Fitting an antibody to a LysM domain-containing protein

How can an antibody grip a surface that mixes strand, helix and loop, with greasy side chains among charged ones? Each polar group it buries gives up water and needs a new partner. The target posing this problem is a LysM domain-containing protein from Coriobacteriia, and the binder is an antibody Fv.

Target: MPQRRTYTVMGSRPYTCRAGDSFDLLAGQAYRHETMASAIIAENPDFCDVVLFDGGEVIDLPLVDRVDSPDTLPPWRR

Starting design: VH: EVQLVQSGAEVKEPGSSVKVSCKASGGTFRNNYISWVRQAPGQGLEWMGVIGLMYLKRNYAQKFQGRVTITADESTTTVYMELSSLRSDDTALYYCARLIRIIDDSGIITAWLNPWGQGTLVTVSS VL: AIRMTQSPSSLSASVGDRVTITCRASQSTRTPVNWYQQKPGKAPKVLIYGTSNLQSGVPSRFSGSGSGTDFTLTISRLQPEDFATYYCQQYYSGVVSFGGGTKVEIK

The predicted pose of the binder on its target:
């Protein structure tokens, strides 16, 4: 069975969206892992239907503990 | 390993304020969320609010918005809850509790309270 | 905020009985439900987190299930130490919501 990763949320900080932001883009920028888009969405359920932000929306960006280790990254990315 | 120890019982007059302390030990203080929950005599649990200690972000239950203030002092590893404009129906046992928040790959948040402080009885009488 | 409606508010049962407590959320989310036990004079104690995960040290006669808006706590064979008040709880959009509680009393 594949194991689901879980992350402990240690805090959230406000971020004011720019026009053209998306959850996937913000996940790549903030966490360098676009798969973390679901974590941002979970902190911001009022925006869960947003595909692209218009600009000016204030969302919370979660701070999570790292579950990635050198063992889980490709060798050239360590 | 986190332990929460609360200040002692208080008797307050209507219209006054009360400030209850919750001293945290174990773990790293700022990695915690601390929630406040009260329980009136013979009644259920009533959530009051939460503070995230990393960024001091607060969220209060709608019922208490405007009357409750949650603060923290990292130097003493202590969280405070202040309730103002007290009335007789604010008589209750007040708990602090650590809110554990986890999120999985699917974006599902699970959050529960563990551990709890021992409780602080606040009695409001004229 | 999510309203959690817990039923029954009280029940009487005998040692050995199967007990089922239900909790209904006012709206459907993908959010799990947690369960607590509280004995007189004590702080609540978590039994089950994430709908069905048994907290360490909790007897296996306790189980949880549910999805959508409907969640249950089951005690398969009630023991004398299980007479207590039980609360469900959900976390959604930054808000903790408790059910009203179910008092389990000896018949």

The structures and outcomes here all come from computer prediction, not from experiment. H: and L: mark the binder's heavy and light chains, each numbered sequentially, and unprefixed residues are the target's. Each trial is compared with the working design, the best so far.

Q: Is H:D104S, in CDR-H3, worth making?

A: Not for binding; no change is expected. The aspartate only grazes R4, R5, T6 and S38, and serine grazes R5 and T6, so there seems little to lose. The starting design stays.

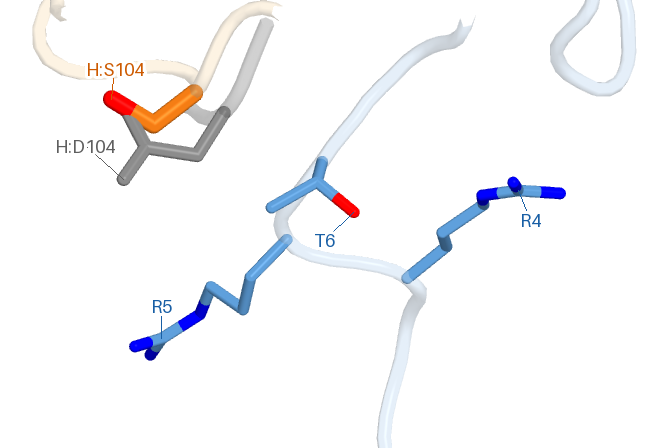
H:D104S beside R4, R5 and T6, with the old side chain gray, the new one orange and target residues blue. Here and below, any dashes link polar atoms that lie close in one sampled model; the text counts only contacts that most of the models share.

Q: How would binding shift with H:D105H?

A: It would probably not shift. Histidine keeps the main-chain hydrogen bond with R5 and leans on R4, while the other links to R5 and S38 go, as does H:I103's packing on Y7. The backbone may matter more here than the side chain. The aspartate stays.

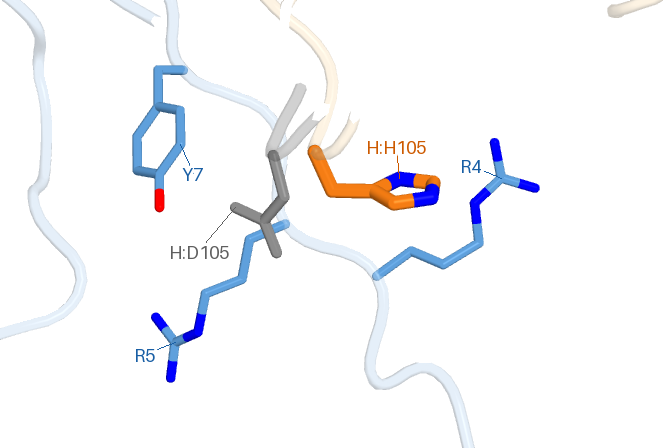
H:D105H with R4, R5 and Y7.

Q: Is binding preserved, improved or reduced by H:R30Y/H:M54I/H:I103Y?

A: Preserved, by prediction. H:Y30 finds no steady partner, and H:I54 covers M10 and L63 as methionine did. H:Y103 keeps the backbone bond with Y7 and trades packing on V9 for hydrogen bonds to helix residues S38 and A39. Gains and losses may cancel, and none of these mutations is kept.

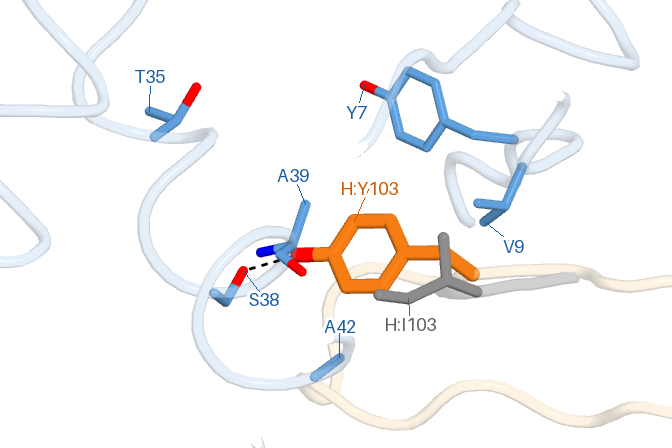
H:I103Y with Y7, V9, T35, S38, A39 and A42.

Q: Does H:M54A improve complementarity with the target?

A: No, predicted binding worsens. This CDR-H2 methionine rests on M10 and L63, and with alanine the complex cannot be placed confidently. Since isoleucine was tolerated among other mutations, the patch probably needs hydrophobic bulk. Methionine remains.

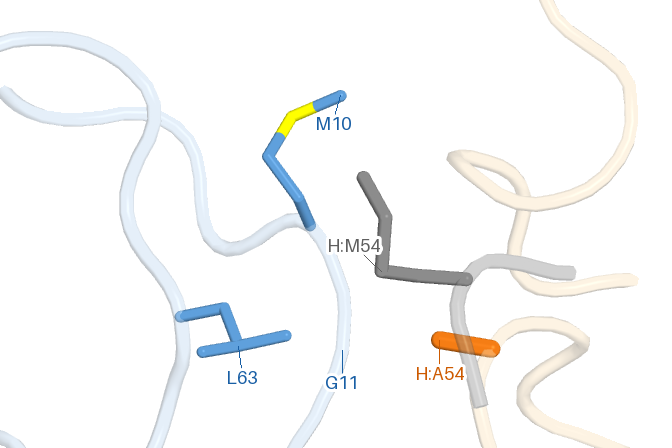
H:M54A with M10, G11 and L63.

Q: How would you describe the impact of H:S106A on binding?

A: Negligible, most likely. This CDR-H3 serine only brushes S38, and alanine brushes R4 and S38, so the hydroxyl appears to do little in this pose. The working design is unchanged.

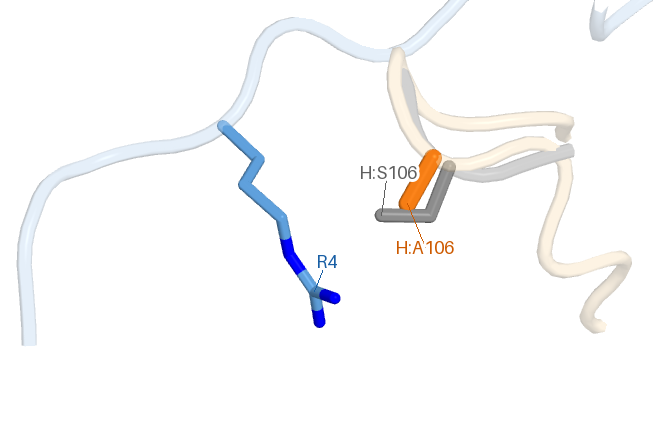
H:S106A beside R4.

Q: What does H:R101K do to binding?

A: It is predicted to enhance it. Both CDR-H3 residues pack on V9, pair with its backbone and form a salt bridge with E43, and H:I103 actually loses its packing on Y7. The contacts do not explain the gain, but H:R101K enters the working design.

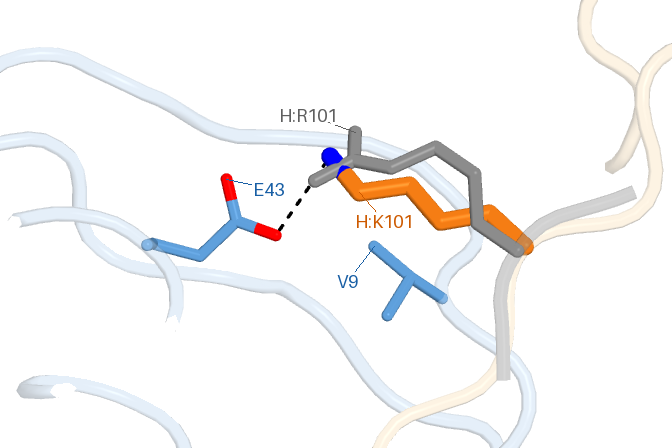
H:R101K with V9 and E43.

Q: Is H:K101R/H:D104N/H:I109D worth making?

A: Probably not; binding is predicted to fall. Arginine keeps the same contacts but undoes the last gain. H:D104 now has a salt bridge with R4, which asparagine exchanges for packing on T6. H:I109 lay against A42 and E43, whereas aspartate scarcely reaches A42 and may be repelled by E43. Any of these could contribute, and all are dropped.

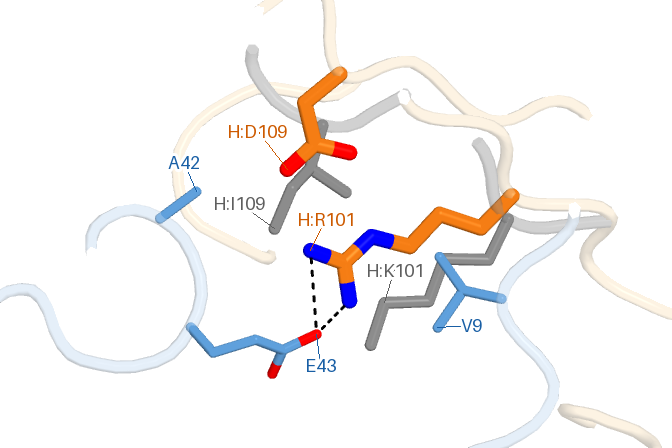
H:K101R and H:I109D with V9, A42 and E43.

Q: How would binding shift with H:R30D/H:K101W/H:I103L?

A: It would likely weaken sharply, and no reliable pose emerges. H:R30 only skimmed M10, but H:K101 paired with E43 and H:I103 packed on V9 and A39. Tryptophan cannot form that salt bridge, a plausible cause that this trial does not isolate. The set is discarded.

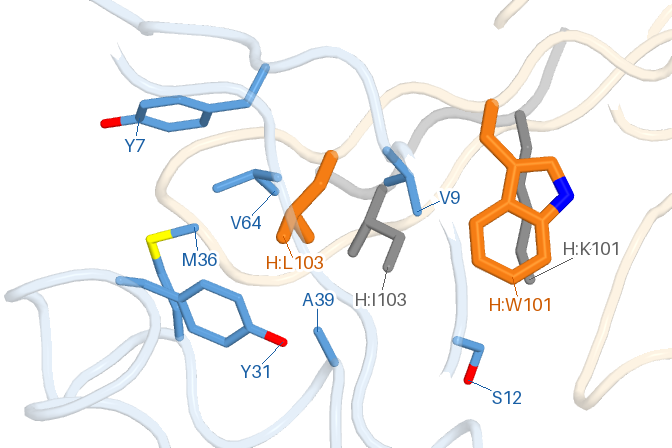
H:I103L and H:K101W with target residues Y7, V9, S12, Y31, M36, A39 and V64.

Q: Is binding preserved, improved or reduced by H:N31V/H:I100P/L:V96I?

A: Greatly improved, by prediction. In CDR-H1, valine retains asparagine's packing on M10 and adds a backbone bond with G11. The other positions have no steady target contact before or after, though they may shape their loops. The pose shifts: H:M54 moves from M10 to G11, H:Y55 from G11 to P14, and H:K57 settles against D60. No single mutation can take the credit, and all three are carried forward.

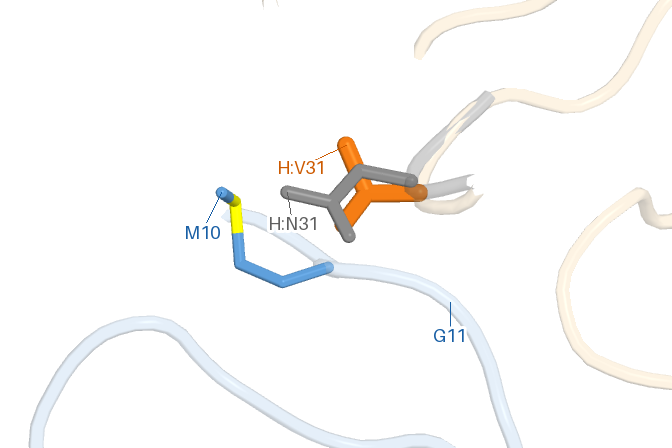
H:N31V with M10 and G11, the old binder laid onto the new pose.

Q: Does L:G94Y improve complementarity with the target?

A: Yes, predicted binding improves. This CDR-L3 glycine hardly reached A42, whereas tyrosine packs on D60 and hydrogen-bonds to it and to S12. H:Y33 and L:S93 gain bonds to the backbones of S12 and A42, respectively, although H:K57 loses its salt bridge with D60. A large side chain probably fills unused space. It joins the working design.

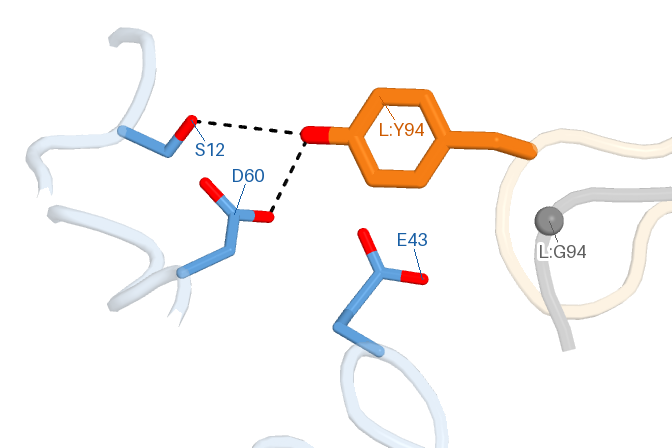
L:G94Y with S12, E43 and D60.

Q: How would you describe the impact of L:S93N on binding?

A: Strongly negative, most likely. Asparagine still touches P45 but lacks serine's hydrogen bond to the A42 backbone. Farther away, H:V31 loses its bond with G11 and H:Y33 its bonds with S12. The larger amide may fit poorly and unsettle the wider interface. Serine stays.

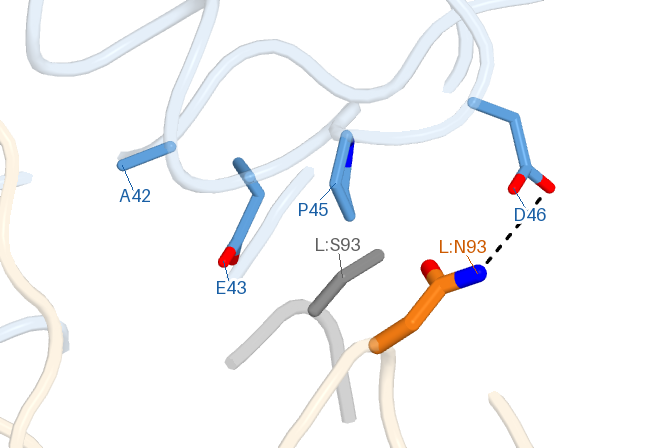
L:S93N with A42, E43, P45 and D46.

Q: What does L:Y94L do to binding?

A: It is expected to leave binding unchanged. Leucine gives up S12 and D60 and packs on E43 and P45, suggesting that bulk matters more than tyrosine's hydroxyl. The bond from L:S93 to A42 also disappears, so that loss alone probably does not explain the previous trial. Tyrosine is retained.

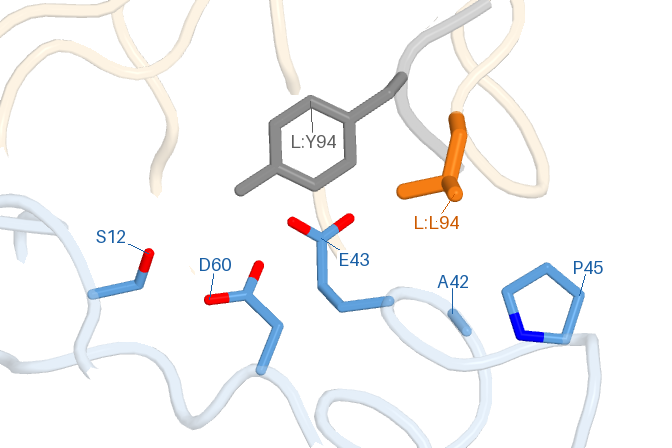
L:Y94L with S12, A42, E43, P45 and D60.

Q: Is H:I103Y/H:S106M/L:Y91R worth making?

A: Probably not; predicted binding falls steeply. H:Y103 bonds to S38 and A39 but abandons V9 and M36. Methionine merely packs on R4, where H:S106 now has a hydrogen bond. In CDR-L3, arginine replaces L:Y91's packing and hydrogen bond on E43 with a salt bridge. Heavy-chain links to G11 and S12 are lost too. The cause is not isolated, and the set is dropped.

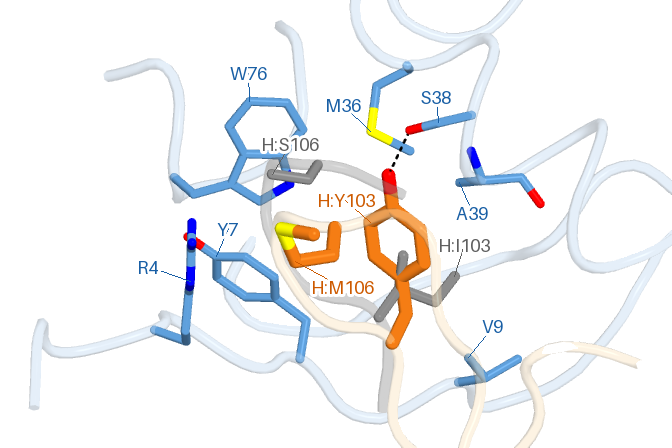
H:I103Y and H:S106M with R4, Y7, V9, M36, S38, A39 and W76.

Q: How would binding shift with H:K57Y/H:K101L/L:Y94H?

A: It would likely weaken greatly, and the pose becomes uncertain. H:K57 and L:Y94 both lay against D60, and H:K101 paired with E43. An uncharged H:101 again accompanies a large loss, which points toward that salt bridge without proving it. Nothing is kept.

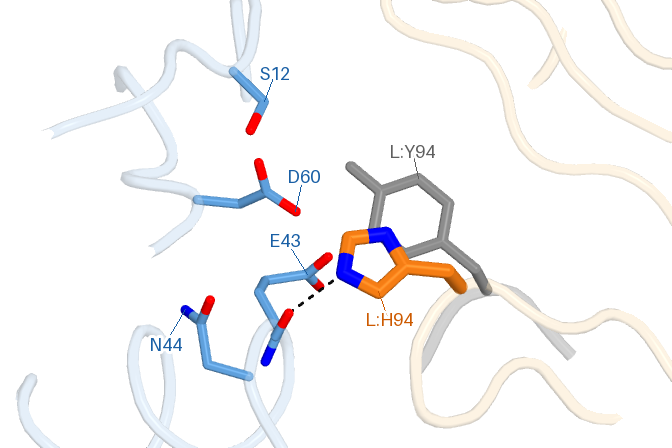
L:Y94H with S12, E43, N44 and D60.

Q: Is binding preserved, improved or reduced by H:V31S?

A: Preserved, by prediction. Serine still packs on M10, though the backbone bond with G11 and L:Y94's bond to S12 vanish. Valine itself therefore seems inessential to the earlier gain, but it stays.

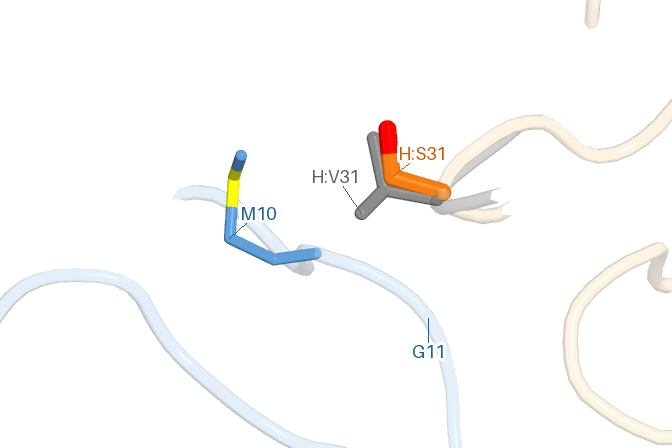
H:V31S with M10 and G11.

The best design carries H:N31V/H:I100P/H:R101K/L:G94Y/L:V96I. It is predicted to bind far better than the start, with a confidently modelled interface.

Final design: VH: EVQLVQSGAEVKEPGSSVKVSCKASGGTFRVNYISWVRQAPGQGLEWMGVIGLMYLKRNYAQKFQGRVTITADESTTTVYMELSSLRSDDTALYYCARLPKIIDDSGIITAWLNPWGQGTLVTVSS VL: AIRMTQSPSSLSASVGDRVTITCRASQSTRTPVNWYQQKPGKAPKVLIYGTSNLQSGVPSRFSGSGSGTDFTLTISRLQPEDFATYYCQQYYSYVISFGGGTKVEIK

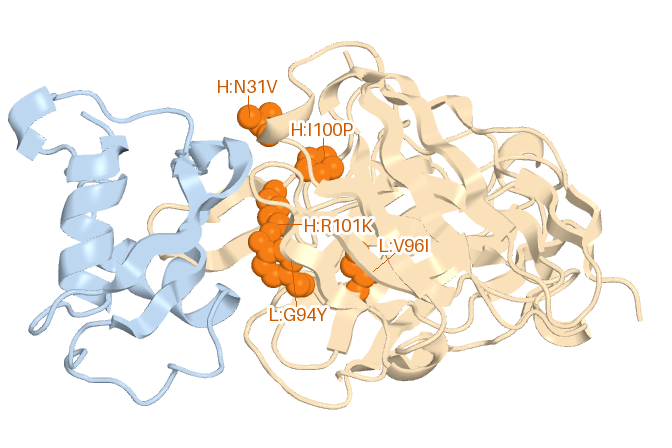
The final complex, with the target pale blue, the binder pale orange and side chains that differ from the start as orange spheres.

What does this target want? The predictions favor a CDR-H3 that pairs its backbone with R5, Y7 and V9 through H:105, H:103 and H:101. They favor a positive charge at H:101 facing E43, with lysine ahead of arginine, and hydrophobic bulk at H:54 near L63. In CDR-L3 they favor a small serine at L:93 and a large residue, tyrosine or leucine, at L:94.

The best model also places H:I103 and H:I109 against the helix, H:Y33 and H:Y55 along the strand around S12, and L:Y91 on E43, though none was varied alone. H:31 accepts valine or serine, and H:104 to H:106 tolerated single changes in the starting design, before forming their polar links to R4.

The predictions argue against alanine at H:54 and asparagine at L:93. Less certainly, because other mutations came with them, they disfavor an uncharged H:101, an acidic H:109 and arginine at L:91.